# Mutating a minibinder against a Lolliginicoccus SRPBCC family protein

The target is an SRPBCC family protein from Lolliginicoccus, or possibly one domain of it.

Target sequence: MDITRHINAPVGRVWRIITDLDNAADVLDGITRIERLSGDGYEVGTRWRETRKMLGREASEEMWVTEVEAPHRTVVAAGHGSVSYETEFQLADSDGGTAVTMRFSARMPERRGLRKLADKAMVRLGTSLTRKAMEKDLYCIAREAEKTT

Starting binder sequence: GDDDDDDDDEENKRAIAQILSLIRIMIDKVEELADDDEAILAELAKLKKAVDVVENLDTDDEEILEALLEKRLDAAVRLLNKVLAKQAAKQNQ

Structure prediction before any mutation:
């Protein structure tokens, strides 16, 4: 699943907003709290607990950085049960601004029949909720990046 | 080859329970977000009945159960995406 948004700001500014975990709850309306678990910056292995309001409740997920190619690409991972999730941010220069692509994917263990269907049900619910969250996150990132100074 | 039937039966029962639980979570969210949209509520009522039928079905045919559950899952996801899209449009105006 992919979502792309053009942001009227330089790649470096957009990158700093995306990777600034300490201010993420102030920038992203969907996040109620960030608890840093390891590291002081943003590098491979940086880990945090992220709390969002989902399905009328607060839900917490542990997230960690698996890839960083500053200022263009980062991958963040999470896990729930037997399913692992990844979110990739890819930033490209575009007409004096930045095209940001967020890619969400899920990996399931190889299973058959009803067990595969159970994993598929979990992934489909998670994907539906994540698309909405990603669209809101990109709006908030764009709003922050496009502020006049 | 030679599968352990006792292990498969217990894993299948857990998988069925998990699928039904996830479908019920989707149904509950659709009901919360549908407001007074009569078309969505009518589709939801049909889905609830269809899920009750499968939940009470006394069969050990895994292919039939898988097909029936997948059909209900597809309907639940479609309705969930419909209400999520509708809610986003209402709040962004």

All structures and effects on binding here come from computed models of the complex, not from measurements.

## Step 1: Lys29Glu and Glu70Ile

Q: What do Lys29Glu in binder helix 1 and Glu70Ile in helix 3 do to the starting design?

A: Predicted affinity decreases. Position 29 rests against target Leu55 with either charge. Ile70 keeps the contact with target Leu117 but cannot replace glutamate's salt bridge to target Lys120, a plausible cost, though the mutations are not separated. The starting design remains the incumbent, the best so far.

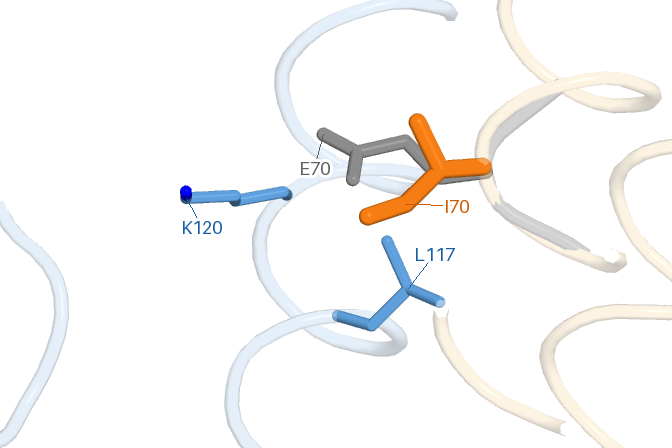
Glu70Ile beside target Leu117 and Lys120, with the old side chain gray, the new one orange and target residues blue. Only one of the repeated predictions is pictured each time, with dashes for its possible hydrogen bonds; the text goes by what most predictions agree on, which may be fewer bonds.

## Step 2: Glu62Met and Leu80Val

Q: How does the binder fare with Glu62Met and Leu80Val, both in helix 3?

A: Predicted affinity decreases sharply, and both are discarded. In the incumbent, Glu62 only grazes target Leu114, and Leu80 brushes target Leu125 and Ser128. The variant cannot be placed reliably on the target, and such light contacts do not explain so large a loss.

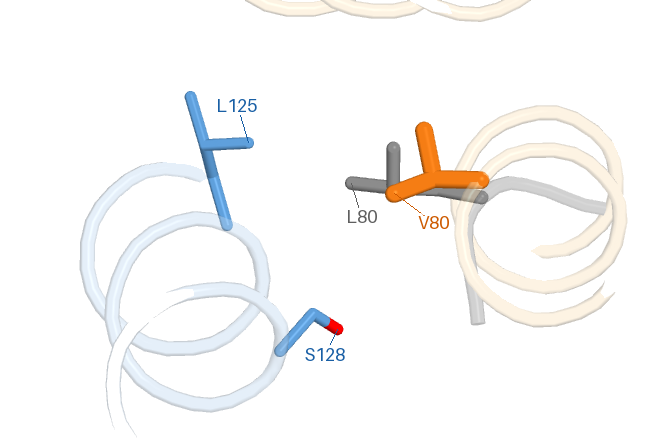
Leu80Val with target Leu125 and Ser128.

## Step 3: Gln18Arg and Asp74Phe

Q: What follows from Gln18Arg in helix 1 together with Asp74Phe in helix 3?

A: The pair decreases predicted affinity, so the incumbent stands. Gln18 lies against target Ala118, which arginine scarcely meets. Asp74 forms a salt bridge with target Arg124, whereas uncharged phenylalanine only skims it. Either loss could matter.

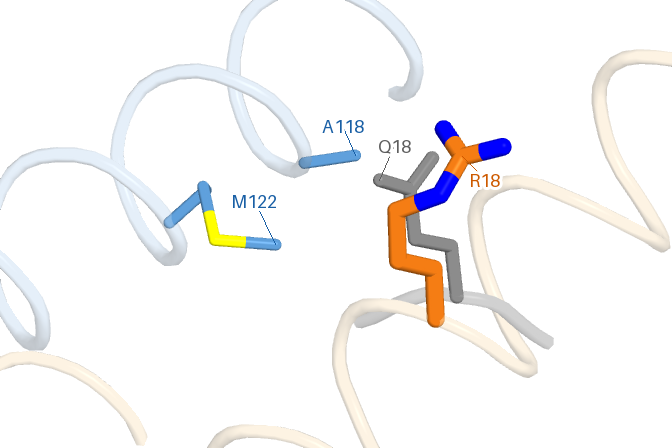
Gln18Arg near target Ala118 and Met122.

## Step 4: Glu11Asp

Q: What is the effect of Glu11Asp, which shortens an acidic side chain in helix 1?

A: Predicted affinity is essentially unchanged, and the incumbent keeps Glu11. Aspartate gives up glutamate's packing against target Arg115 but preserves the salt bridge, suggesting that charge matters more here than length.

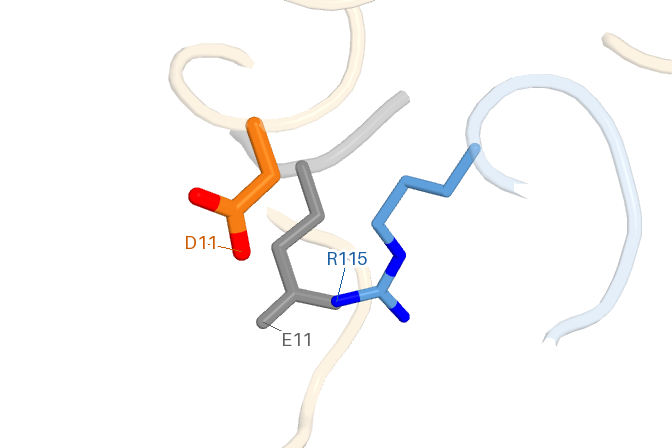
Glu11Asp beside target Arg115.

## Step 5: Ala15Phe, Gln18Glu and Leu84Gln

Q: What happens when Ala15Phe and Gln18Glu in helix 1 accompany Leu84Gln in helix 3?

A: Together they decrease predicted affinity and are dropped. Phe15 touches target Leu114 and Arg115, as alanine does, while Glu18 loosens the contact with target Ala118. Gln84 replaces packing against target Ser128 with a hydrogen bond, but binder Asn81 loses its own bond to that serine. New packing elsewhere, against target Leu117 and Leu125, apparently does not compensate.

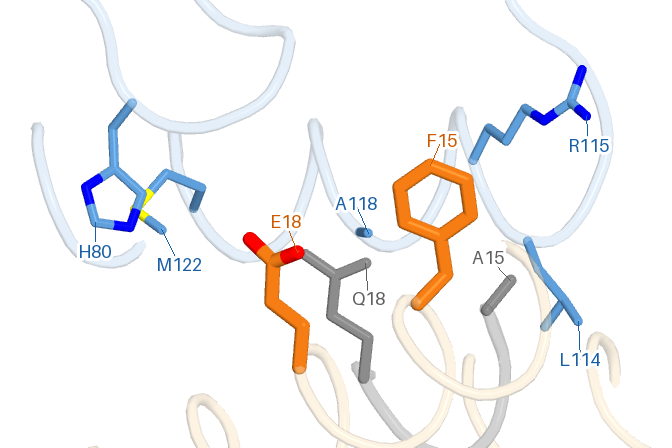
Ala15Phe and Gln18Glu among target His80, Leu114, Arg115, Ala118 and Met122.

## Step 6: Glu11Gln and Leu80Glu

Q: Glu11Gln removes a charge from helix 1, and Leu80Glu adds one to helix 3. What is the net result?

A: Predicted affinity decreases, and neither is kept. The salt bridge from position 11 to target Arg115 becomes a hydrogen bond. Glu80 pairs with target Arg124 and bonds to target Ser128, but binder Asp74 and Asn81 lose their links to those same partners, and binder Met26 leaves target Leu125. Although other contacts form, the new glutamate seems to compete with existing interactions.

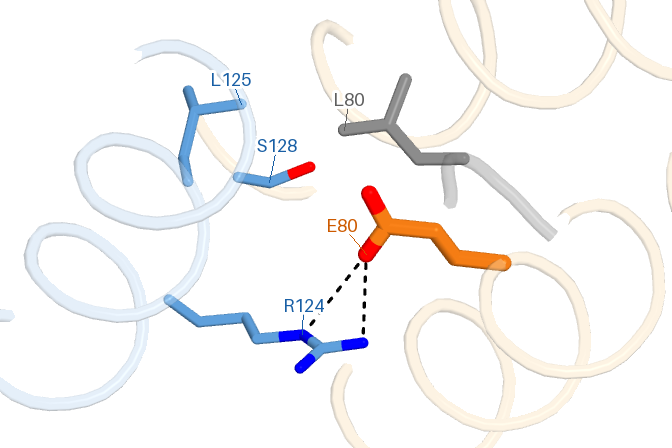
Leu80Glu with target Arg124, Leu125 and Ser128.

## Step 7: Leu73Phe and Asp74Asn

Q: How do the adjacent helix 3 mutations Leu73Phe and Asp74Asn perform?

A: A large decrease in predicted affinity rules them out. In the incumbent, Leu73 sits against target Ala121 and Asp74 pairs with target Arg124. The variant has no dependable binding geometry, so crowding by the ring and loss of the charge are only possible explanations.

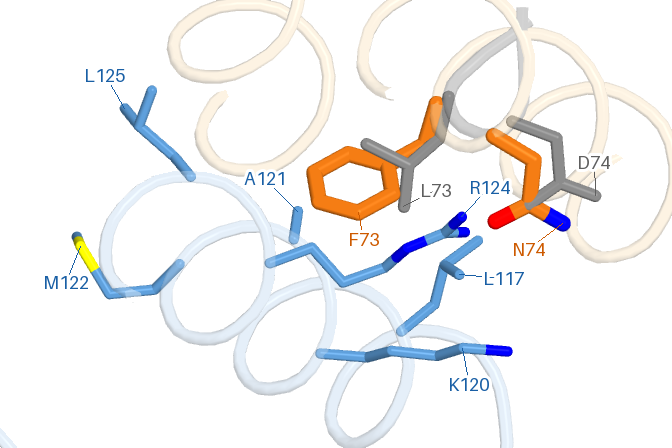
Leu73Phe and Asp74Asn overlaid on the earlier design's pose, near target Leu117, Ala121 and Arg124.

## Step 8: Glu66Tyr and Gln87Asp

Q: What comes of Glu66Tyr and Gln87Asp, far apart along helix 3?

A: Predicted affinity increases, making this variant the incumbent. Glu66 meets only target Gly113, while tyrosine's ring also covers the hydrophobic target Leu114 and Leu117. Asp87 turns a glancing contact with target Lys132 into a salt bridge, and binder Glu62 gains a hydrogen bond to the target backbone at Leu114. Both mutations suit their surroundings, so either or both may contribute.

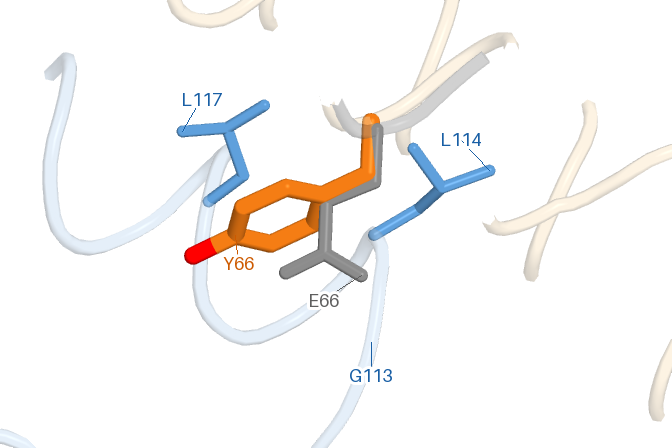
Glu66Tyr with target Gly113, Leu114 and Leu117.

## Step 9: Glu70Val and Gln91Thr

Q: How does the design respond to two beta-branched residues in helix 3, Glu70Val and Gln91Thr?

A: Its predicted affinity decreases steeply, and the incumbent holds. Glu70 lies against target Leu117 and pairs with target Lys120, while Gln91 hardly reaches target Lys132. The variant's modelled complex is too uncertain to read. Losing the acid may hurt, as in step 1, and beta-branched residues also tend to destabilize helices.

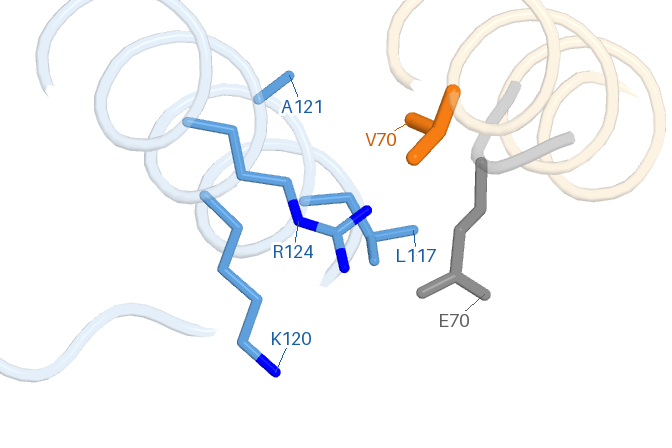
Glu70Val among target Leu117, Lys120, Ala121 and Arg124.

## Step 10: Leu73Tyr and Leu84Asn

Q: What if Leu73Tyr and Leu84Asn replace two leucines of helix 3?

A: Predicted affinity decreases greatly, so both leucines stay. Leu73 contacts target Ala121, and Leu84 spans target Ser128 and Lys132. No trustworthy placement emerges for the variant. Together with step 7, this hints that position 73 lacks room for a ring, though a second mutation clouds each case.

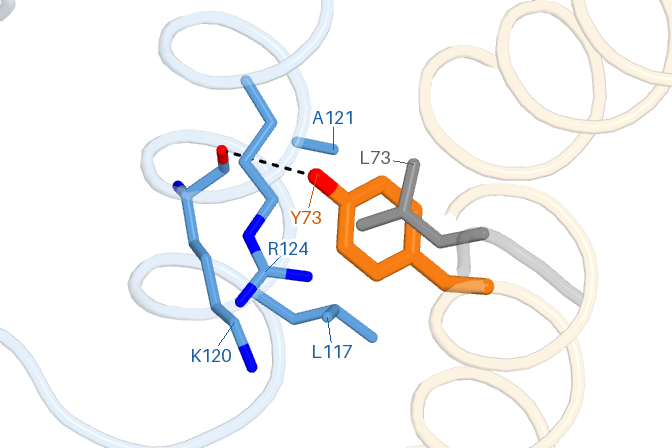
Leu73Tyr near target Leu117, Lys120, Ala121 and Arg124.

## Step 11: Ala88Thr

Q: What does Ala88Thr, late in helix 3, do on its own?

A: It increases predicted affinity and joins the incumbent. Alanine has no consistent contact with the target, whereas threonine hydrogen-bonds to target Lys132 and leans on target Glu135. The gain belongs to this mutation, probably because its hydroxyl and extra bulk extend the interface onto a polar surface.

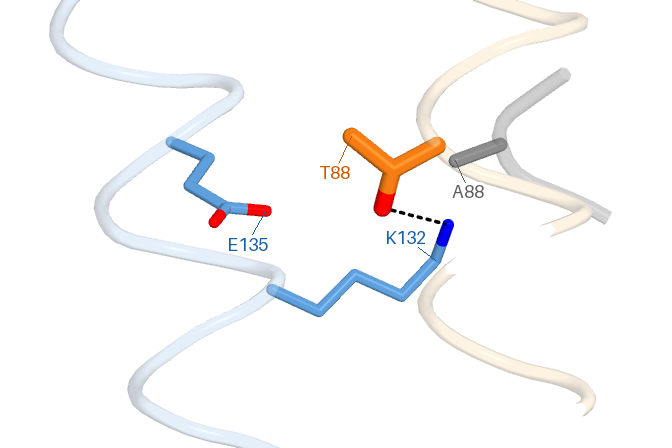
Ala88Thr with target Lys132 and Glu135.

## Step 12: Leu22Tyr and Lys29Ile

Q: Where do Leu22Tyr and Lys29Ile, both in helix 1, take the design?

A: Predicted affinity increases, and both are carried forward. Their partners stay the same: target Ala121 and Met122 for position 22, and target Leu55 for position 29. Nearby, binder Ile25 now meets target Leu125, and binder Leu33 meets target Leu55. The pair may seat helix 1 more snugly on this hydrophobic surface.

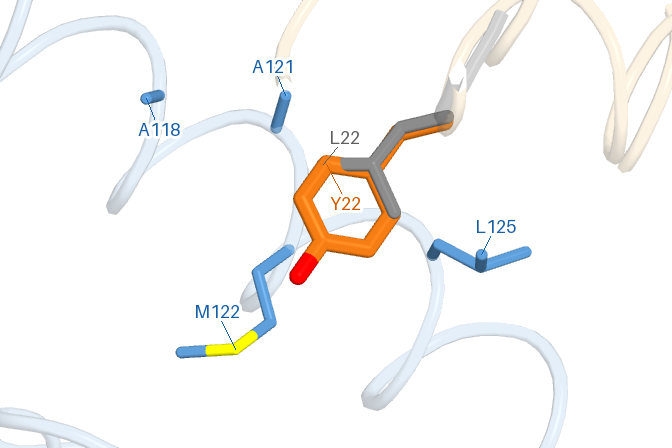
Leu22Tyr among target Ala118, Ala121, Met122 and Leu125.

## Step 13: Glu62Asp, Leu80Tyr and Asn81Ile

Q: What results from combining Glu62Asp, Leu80Tyr and Asn81Ile in helix 3?

A: The combination decreases predicted affinity sharply and is set aside. Leu80 rests on target Ser128; tyrosine also reaches target Leu125 and Leu129, bonding to the former's backbone. However, the shorter Asp62 loses the backbone hydrogen bond to target Leu114, and Ile81 cannot keep asparagine's bond to target Ser128. Those losses may outweigh the added packing, although the contacts do not clearly explain the size of the drop.

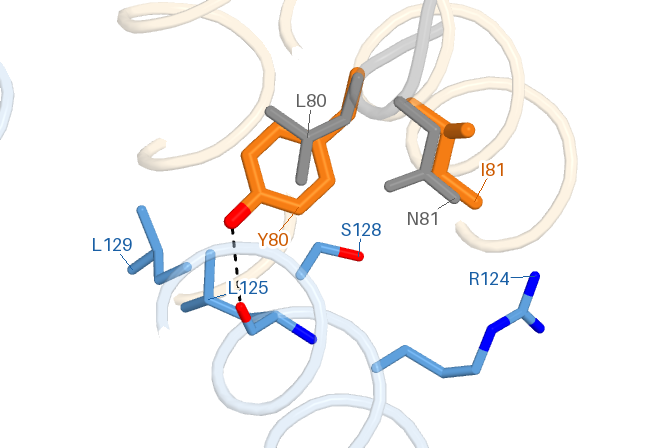
Leu80Tyr and Asn81Ile beside target Arg124, Leu125, Ser128 and Leu129.

## Step 14: Met26Leu

Q: Met26Leu exchanges one hydrophobic residue for another in helix 1. What happens?

A: There is a large decrease in predicted affinity, and Met26 stays. Both side chains contact target Leu125, so the contacts offer no explanation. Flexible, unbranched methionine may fit where leucine's fork does not.

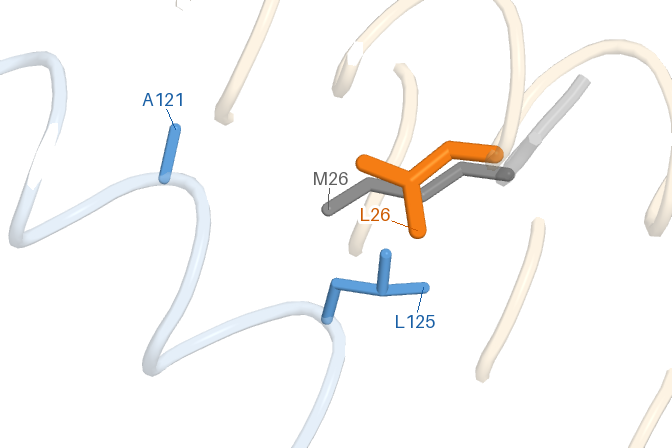
Met26Leu with target Ala121 and Leu125.

## Step 15: Glu32Gln, Gln91Glu and Asn92Met

Q: How do Glu32Gln in helix 1 and Gln91Glu and Asn92Met at the end of helix 3 work out?

A: They increase predicted affinity, giving a new incumbent. Glu32 only brushes target Leu55, but glutamine, which can donate a hydrogen bond, settles against it and bonds to its backbone. Glu91 converts a faint contact with target Lys132 into a salt bridge. Met92 reaches target Lys136 and Tyr139, where asparagine has no lasting contact. Binder Leu84 also gains target Leu129. The credit cannot be divided among the mutations.

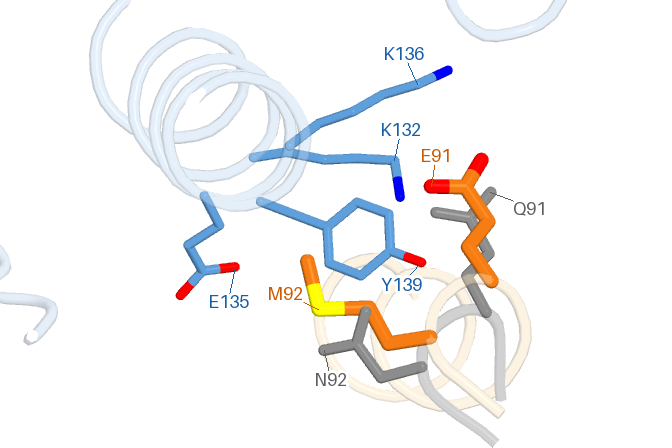
Asn92Met and Gln91Glu with target Lys132, Glu135, Lys136 and Tyr139.

## Step 16: Leu84Trp

Q: What is the outcome of enlarging a helix 3 side chain with Leu84Trp?

A: Predicted affinity decreases, so leucine is retained. Tryptophan keeps target Ser128 and Lys132 and hydrogen-bonds to the serine, but loses target Leu129. Binder Asn81 gives up its bond to that serine, and binder Gln32 parts from target Leu55. Despite new contacts elsewhere with target Arg124 and Glu135, the bulky ring appears to disturb the fit.

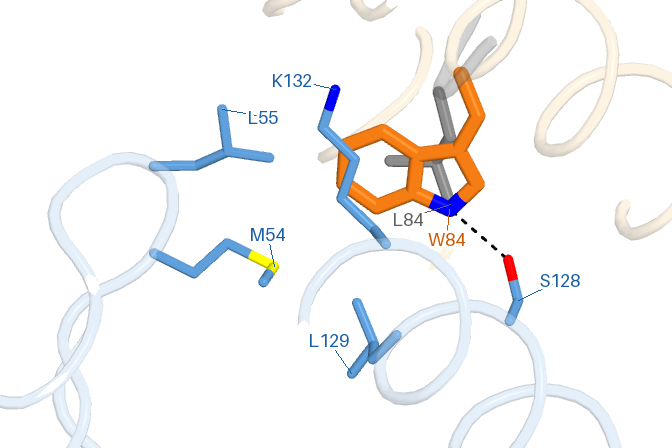
Leu84Trp among target Met54, Leu55, Ser128, Leu129 and Lys132.

## Step 17: Ile29Leu, Asp87Gln and Thr88Ala

Q: What does Ile29Leu in helix 1 yield alongside Asp87Gln and Thr88Ala in helix 3?

A: The set decreases predicted affinity, leaving the incumbent in place. Leu29 still meets target Leu55, but the two reversions remove a salt bridge and a hydrogen bond to target Lys132, a likely cost given steps 8 and 11. Binder Gln32 and Leu84 also lose packing against target Leu55 and Leu129, respectively.

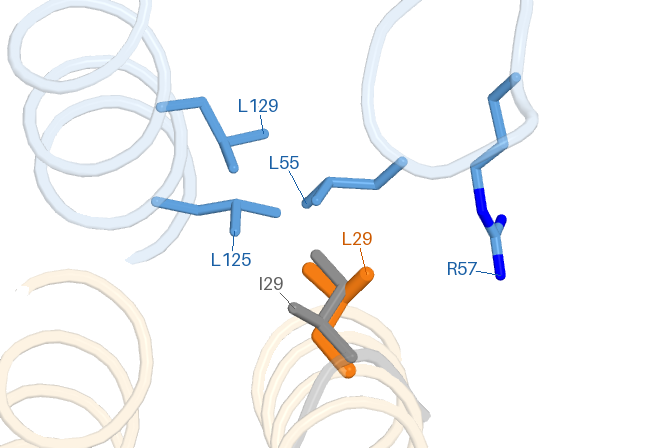
Ile29Leu near target Leu55, Arg57, Leu125 and Leu129.

## The accumulated mutations

The best design is the incumbent from step 15, with predicted affinity far above that of the start and a confidently modelled interface. It carries Leu22Tyr, Lys29Ile, Glu32Gln, Glu66Tyr, Gln87Asp, Ala88Thr, Gln91Glu and Asn92Met.

Final sequence: GDDDDDDDDEENKRAIAQILSYIRIMIDIVEQLADDDEAILAELAKLKKAVDVVENLDTDDEEILYALLEKRLDAAVRLLNKVLAKDTAKEMQ

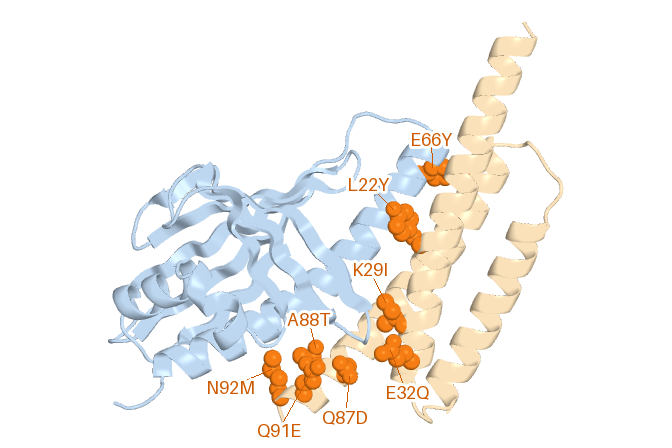
The final complex, with the target pale blue, the binder pale orange and the mutated side chains as orange spheres.

## What this target wants from a binder

The predictions favor hydrophobic cover along the target helix from Leu114 to Leu129. Binder Ala15, Ile16, Ile19, Tyr22, Ile25 and Met26 supply it from helix 1, and Tyr66, Leu73, Val77, Leu80 and Leu84 from helix 3. At the target's loop residue Leu55, they favor aliphatic side chains at binder positions 29 and 33 and an amide at 32.

They also favor acids facing the target's positive charges: binder position 11 for Arg115, 74 for Arg124, and 87 and 91 for Lys132. Binder Glu70 seems worth keeping, although its bridge to target Lys120 is absent from the final model. Small polar residues, binder Asn81 and Thr88, bond to target Ser128 and Lys132, while binder Met92 extends the packing to target Tyr139.

The predictions disfavor leucine at binder position 26 and tryptophan at 84. Less certainly, because the mutations come in groups, they disfavor rings at 73, removing the acids at 70 or 74, replacing Leu80, and new contacts that displace existing hydrogen bonds or salt bridges.